Substitutions in a minibinder against a Labilithrix SWIM zinc finger family protein

The target was a SWIM zinc finger family protein from Labilithrix, possibly a single domain of it.

Target sequence: MASPFAHVLHQAMIAKLARGPALARGRAYAAERRVMSMARKETQIVAVVRGTSFYAVSLWVGDDGLGYVCSCPCGAEGDFCKHCVAVAVTWVEAHPPNPPK

Starting binder sequence: NRDENTFRIVNIMNEAQRAVVRAQREGKSEKDIEEILREFKKKIEQLPEDAKKLLLEITRPFLKSPGAPDLFRKIFLQ

Co-folded model of the target and the binder:
């Protein structure tokens, strides 16, 4: 019924994880349709994000919340970067919690 | 299928970019970095044809852009 992502991946969690300009820039990336390909297996989401280069993002359901990684320099440092935000926002907007029935 | 191919592509791209970043931080030469890229081009060539087609579909709109990075041109256009 509900995605296993529903309790760890929502707009409030995205805003909590993102720092500095990453939230606004990631939301812009999602609106600009820069998330090129996205796939989900059970508890993992992967996507390719178009920026100045192409970046690979993985999100997963972790024991302590949302797990994430991105191939960009900021992601290599462990940040929830604008590319992670873009993928997360794209997912949430396509899978709103408890959609109208 | 497309989802499985997306996983393959993401894994290869992640691995390649992390390896280059690590090599740059370690002060590796341009020659060492080129060898890393050659290994990842080889992995791309070993992908199933439908995975290679998906990779081209994802990247093609931006390989014509004036600002596209040379690294991605070398990986995806060869």
């Amino acid at each position: 019924m509900a995605s296993p992502f529903a309790h760890v991946l929502h707009q409030a969690m995205i805003a909590k994880l993102a720092r500095g300009p990453a939230l606004a820039r990631g939301r812009a990336y999602a609106a600009e349709r820069r998330v090129m390909s996205m796939a989900r297996k059970e508890t993992q989401i992967v996507a390719v994000v178009r920026g100045t280069s192409f970046y690979a993002v993985s999100l997963w359901v972790g024991d302590d919340g949302l797990g994430y990684v991105c191939s960009c320099p900021c992601g290599a440092e462990g940040d929830f970067c604008k590319h992670c935000v873009a993928v997360a926002v794209t997912w949430v907007e396509a899978h709103p919690p408890n959609p109208p029935k | 299928n497309r989802d499985e191919n997306t996983f393959r592509i993401v894994n290869i791209m992640n691995e390649a970019q992390r390896a280059v970043v690590r090599a740059q931080r370690e002060g590796k030469s341009e020659k060492d970095i080129e060898e890393i890229l050659r290994e990842f081009k080889k992995k791309i060539e070993q992908l199933p044809e439908d995975a290679k087609k998906l990779l081209l579909e994802i990247t093609r709109p931006f390989l014509k852009s004036p600002g596209a990075p040379d690294l991605f041109r070398k990986i995806f256009l060869q």

All structures and binding effects were computed rather than measured, and may be mistaken.

1. N5E/R60E replaced binder residues in helices 1 and 3 that had no steady target contact. The pair was predicted to enhance affinity and became the running best. Neither glutamate engaged the target, but binder Glu4 gained a salt bridge to target Lys41, and binder Val10 and Arg18 reached target Val48 and Cys70, respectively. The benefit was probably indirect.

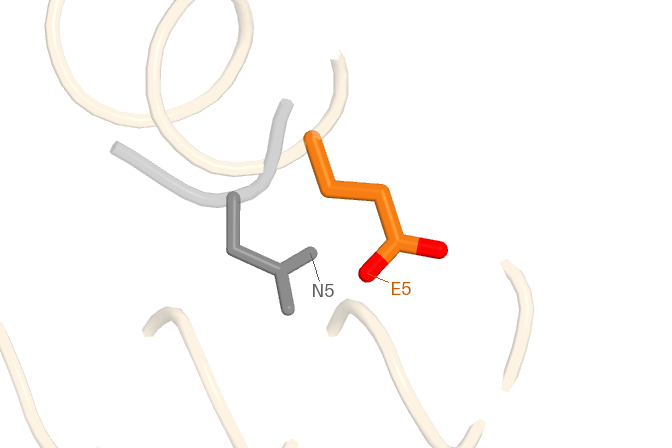
N5E, with no target residue near enough to draw; close-ups show old side chains gray, new ones orange and target residues blue. Only one of the repeated predictions is pictured each time, with dashes for its possible hydrogen bonds; some don't hold up in repeat predictions, and the text doesn't count them.

2. N14Q/Q17M altered helix 1, where Asn14 hydrogen-bonded to the backbone of target Ala56, and Gln17 to target Ser71 and the Phe54 backbone. Carrying both, the binder was greatly impaired in predicted binding. It had no reliable placement, perhaps because lengthening one amide and removing the other disrupted these bonds.

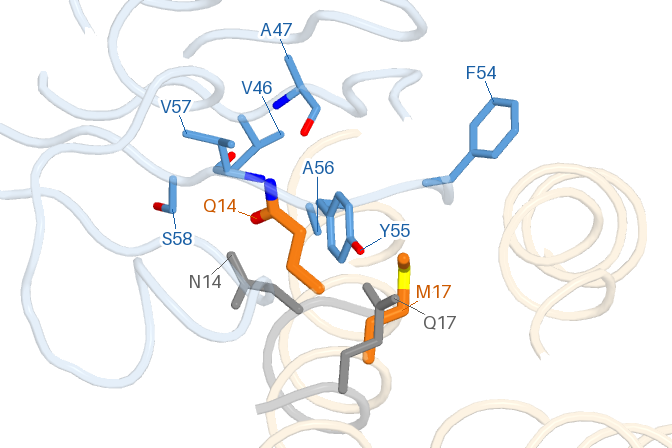
N14Q/Q17M, overlaid on the earlier pose near target Phe54, Tyr55 and Ala56.

3. T6E/F62M replaced Thr6, which lay against target Ser37 and Ala39, and Phe62, which met target Phe54. These substitutions made for a much worse predicted binder, of uncertain orientation. A charge crowded against the target strand or the loss of an aromatic pairing could have been responsible.

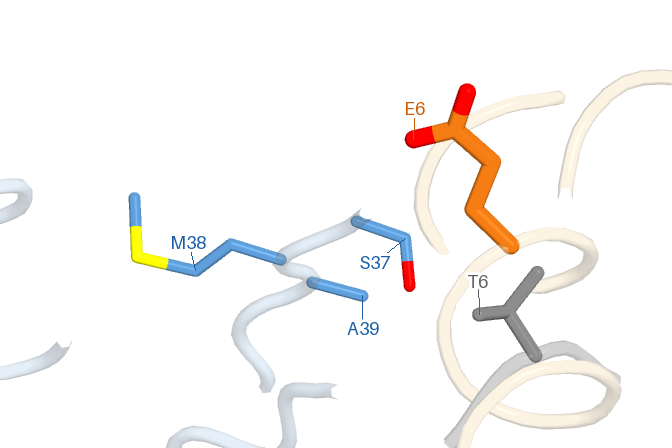
T6E beside target Ser37, Met38 and Ala39.

4. Q17R changed only the glutamine bonded to target Phe54 and Ser71. The variant's predicted affinity came out behind the running best. No dependable pose emerged; long, charged arginine probably fitted this site less well than a neutral amide.

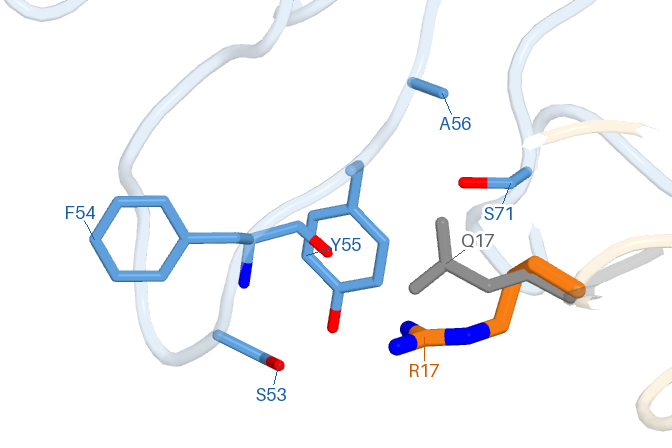
Q17R, overlaid on the earlier pose near target Phe54 and Ser71.

5. F7M/I58Y replaced Phe7, which rested on target Lys41, Gln44, Ile45 and Val46, and Ile58, which adjoined target Ser37. Computed binding came out far weaker, with no settled arrangement. Flexible methionine may have covered the patch less well than a flat ring, or tyrosine may have been too bulky.

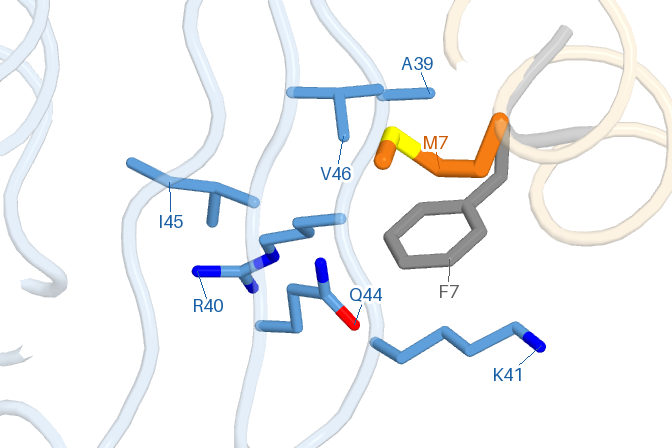
F7M, overlaid on the earlier pose near target Lys41, Gln44 and Val46.

6. E4D/N11R/N14D/Q17V altered the Glu4 salt bridge to target Lys41, the hydrogen-bonding Asn14 and Gln17, and Asn11, which grazed target Gln44, Val46 and Ser58. The predicted effect was a large reduction in binding. The binder could not be placed reliably, possibly because several polar contacts were disturbed together.

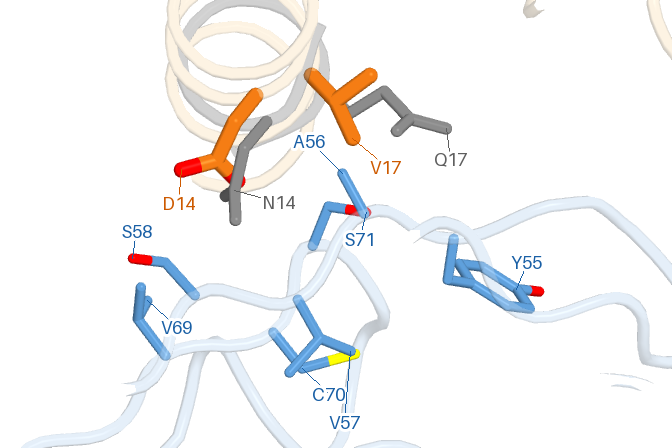
N14D/Q17V, overlaid on the earlier pose near target Ala56 and Ser71.

7. E4N/F7L/P61A/F62H changed Glu4 and Phe7, both beside target Lys41, and Pro61 and Phe62, both against target Phe54. The set was predicted to be strongly affinity-reducing and gave no trustworthy pose. Removing a charge and two phenyl rings may have weakened both patches.

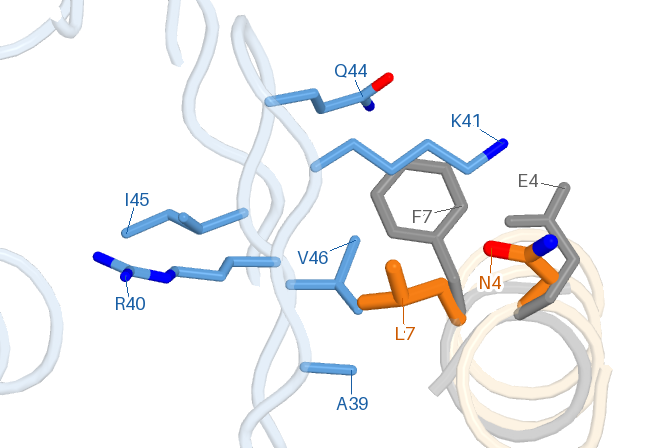
F7L/E4N, overlaid on the earlier pose near target Lys41 and Val46.

8. P61E/F62H replaced just the helix 3 pair that met target Phe54. Relative to the running best, the binder was impaired in modelled binding, and its position was unresolved. More polar side chains were plausibly poorer partners for the target's nonpolar ring.

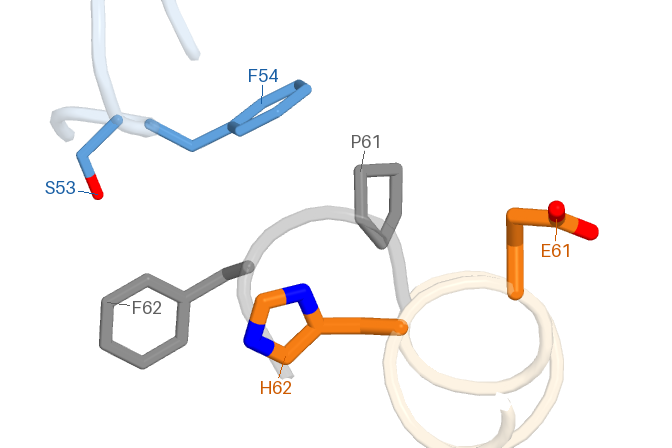
F62H/P61E, overlaid on the earlier pose near target Ser53 and Phe54.

9. P61R changed only the proline adjoining target Phe54. It made for a worse predicted binder, without a well-defined complex. Proline's compact ring, or the backbone shape it imposed, may have suited this spot.

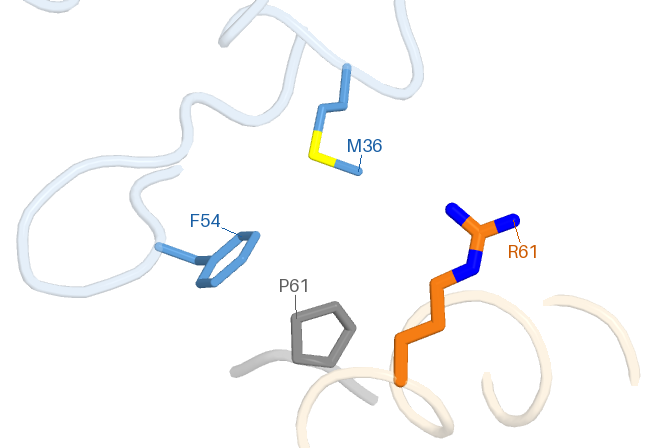
P61R, overlaid on the earlier pose near target Met36 and Phe54.

10. V21R/F62Y replaced Val21, which contacted target Ala76, and Phe62, next to target Phe54. Predicted affinity fell far behind the running best, and the pose was uncertain. Tyrosine kept the aromatic ring, so its hydroxyl or the new arginine may have intruded on a nonpolar contact.

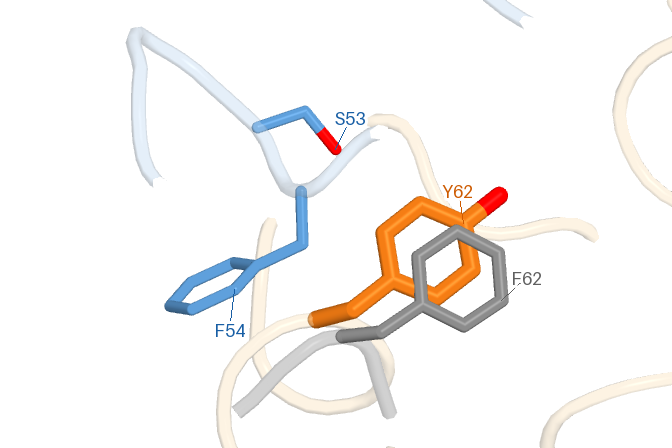
F62Y, overlaid on the earlier pose near target Ser53 and Phe54.

11. N14F replaced the asparagine bonded to the backbone of target Ala56. Predicted binding came out far stronger, and the variant became the running best. Phe14 spread across target Ala56, Val57, Ser58, Val69, Cys70 and Ser71. The pose shifted, and binder Thr6 gained a hydrogen bond to target Ser37 while Gln17 lost its bonds to target Phe54 and Ser71. Burying nonpolar surface across two strands apparently outweighed the lost polar contacts.

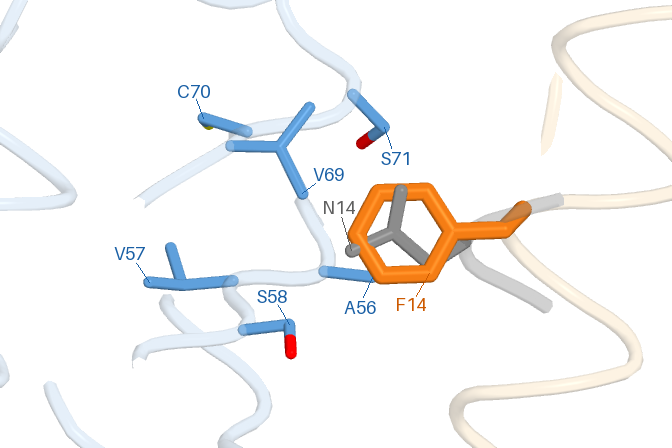
N14F against target Ala56, Ser58, Val69 and Cys70.

12. E4D/F7Y/F14P/L54N altered the Glu4 salt bridge, both interface phenylalanines of helix 1, and binder Leu54, which brushed target Ser37. The computed effect was a large reduction in binding, with no credible placement. Proline could have both distorted the helix and uncovered the patch around target Val69, although its contribution was not isolated.

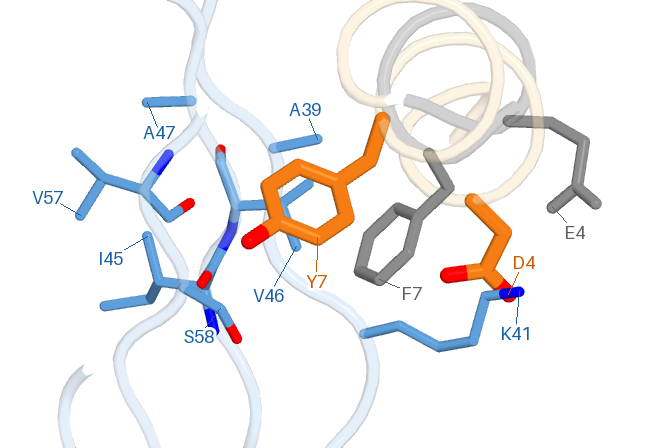
F7Y/E4D, overlaid on the earlier pose near target Ala39, Lys41 and Val46.

13. P66K/R73E replaced residues in helices 3 and 4 that lacked steady target contacts. The pair was predicted to enhance affinity and was carried forward. Lys66 formed a salt bridge with target Glu77, while Glu73 remained unengaged. The pose shifted, and binder Asn11 hydrogen-bonded to target Gln44. Either the charge pairing or the repositioning could have helped.

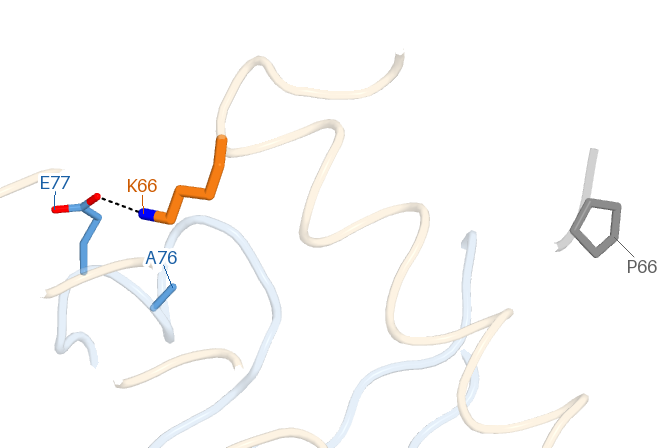
P66K near target Ala76 and Glu77, with the old binder overlaid on the new pose.

14. D3E/E57F replaced Asp3, against target Ala39, and binder Glu57, against target Phe54. Carrying both, the binder was greatly impaired in predicted binding. Each new residue kept the same partner, but binder Leu54 lost target Phe54 and the Lys66 salt bridge disappeared. The new ring may have displaced helix 3, though the contacts did not clearly explain so large a loss.

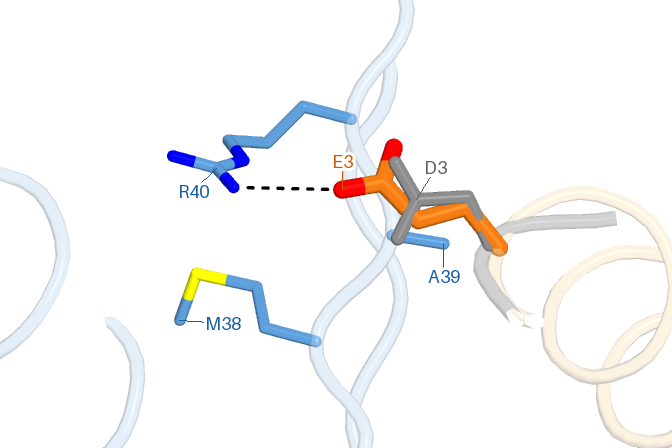
D3E beside target Met38, Ala39 and Arg40.

15. F7L changed only the ring covering target Ala39, Arg40, Lys41, Gln44 and Val46. It made for a much worse predicted binder, with no reliable pose. Hydrophobicity alone thus seemed insufficient here; the patch probably needed a broad, flat side chain.

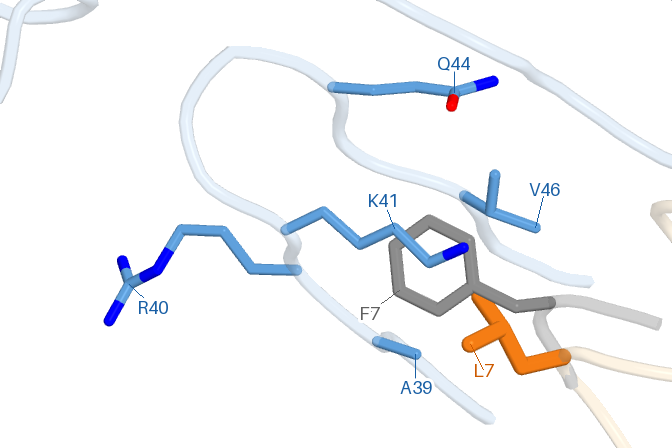
F7L among target Ala39, Lys41, Gln44 and Val46.

16. D3E/E15D/T59I/A68L changed Asp3, beside target Ala39, and three binder residues without steady contacts. Predicted affinity came out ahead, making this the running best. Glu3 still met target Ala39 and the others stayed unengaged. Binder Met13 gained target Ala56 and Ser71, while Asn11 lost its hydrogen bond. Subtle repacking was plausible, but no single substitution could be credited.

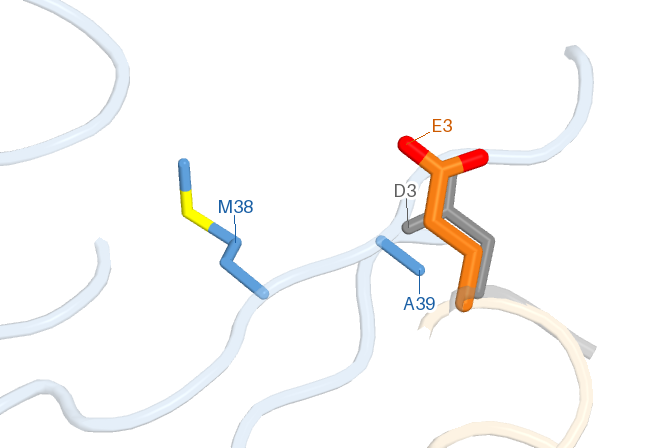
D3E beside target Met38 and Ala39.

17. E3S/K66F replaced Glu3, against target Ala39, and Lys66, which by then only skimmed target Ala76. Modelled binding was about equal to the running best, which was retained. Ser3 made only slight contact with target Ala39, while Phe66 settled against target Ala76. Both sites seemed tolerant, unless the effects cancelled.

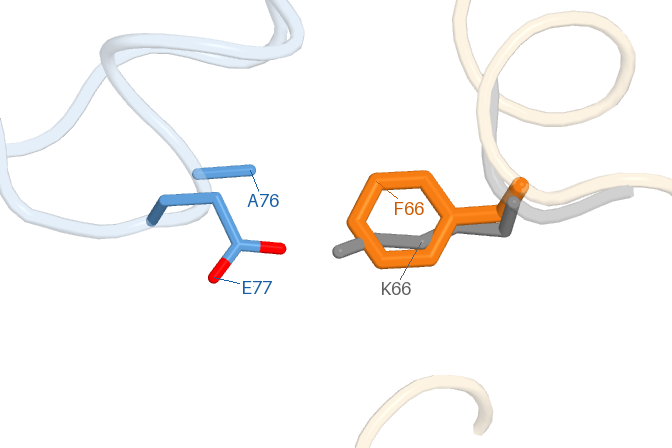
K66F near target Ala76 and Glu77.

18. E3Q/F14L changed Glu3, at target Ala39, and Phe14, which spanned the target strands bearing Ala56 and Val69. The predicted effect was roughly neutral, and the running best stood. Gln3 kept its predecessor's contact, whereas Leu14 retained only target Val69. Position 14 therefore appeared to need nonpolar bulk more than aromaticity.

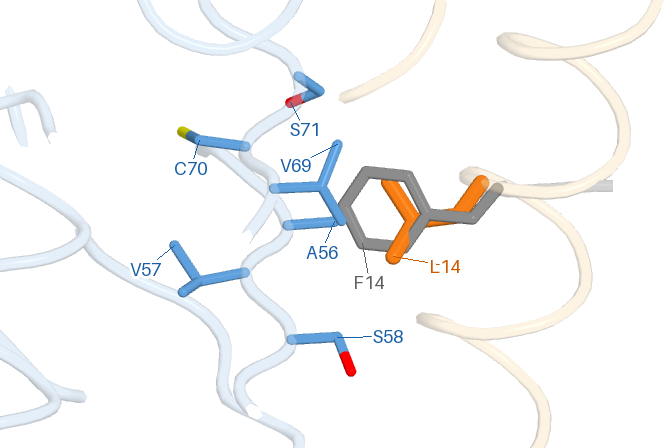
F14L near target Ala56, Val69 and Cys70.

19. E3Q/F7H/L54A/E57P altered Glu3 and Phe7, both at target Ala39, and binder Leu54 and Glu57, both at target Phe54, with Leu54 also touching target Val48. The set was predicted to be strongly affinity-reducing and left the pose undetermined. A more polar ring, a shortened side chain and a proline within helix 3 were all plausible causes.

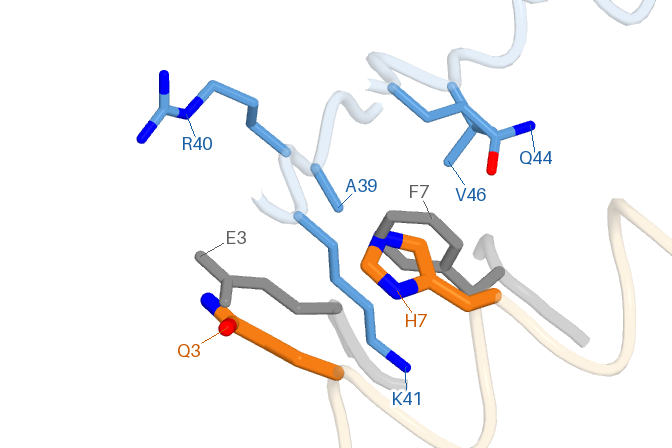
F7H/E3Q, overlaid on the earlier pose near target Ala39, Lys41 and Val46.

The best design overall came from trial 16 and combined N5E/R60E, N14F, P66K/R73E and D3E/E15D/T59I/A68L. It had a confidently modelled interface and was predicted to bind far better than the starting design.

Final binder sequence: NREEETFRIVNIMFDAQRAVVRAQREGKSEKDIEEILREFKKKIEQLPEDAKKLLLEIIEPFLKSKGLPDLFEKIFLQ

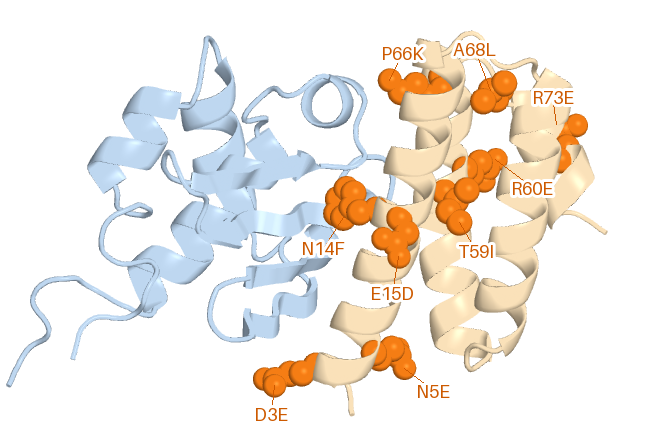
The final complex, with the target pale blue, the binder pale orange and side chains differing from the start as orange spheres.

The predictions favored a binder that covered the target's strands with nonpolar side chains. In helix 1, they favored phenylalanine at position 7, over target Ala39, Lys41 and Val46, and a large hydrophobic residue at position 14, near target Val69, where phenylalanine served and leucine appeared tolerated. Binder Val10 and Met13 added contact around target Ala56, while Thr6 and Gln17 supplied neutral hydrogen bonds to target Ser37 and the Cys70 backbone. In helix 3, Leu54 and Ile58 covered target Val48 and Phe54, supported by Glu57 and Pro61. Positions 3 and 66 seemed permissive.

The predictions disfavored leucine at position 7 and, in the earlier pose, arginine at 17 or 61. Other replacements of Phe7, changes to Phe62, phenylalanine at 57 and new helical prolines also fared poorly, but were tried only in combination.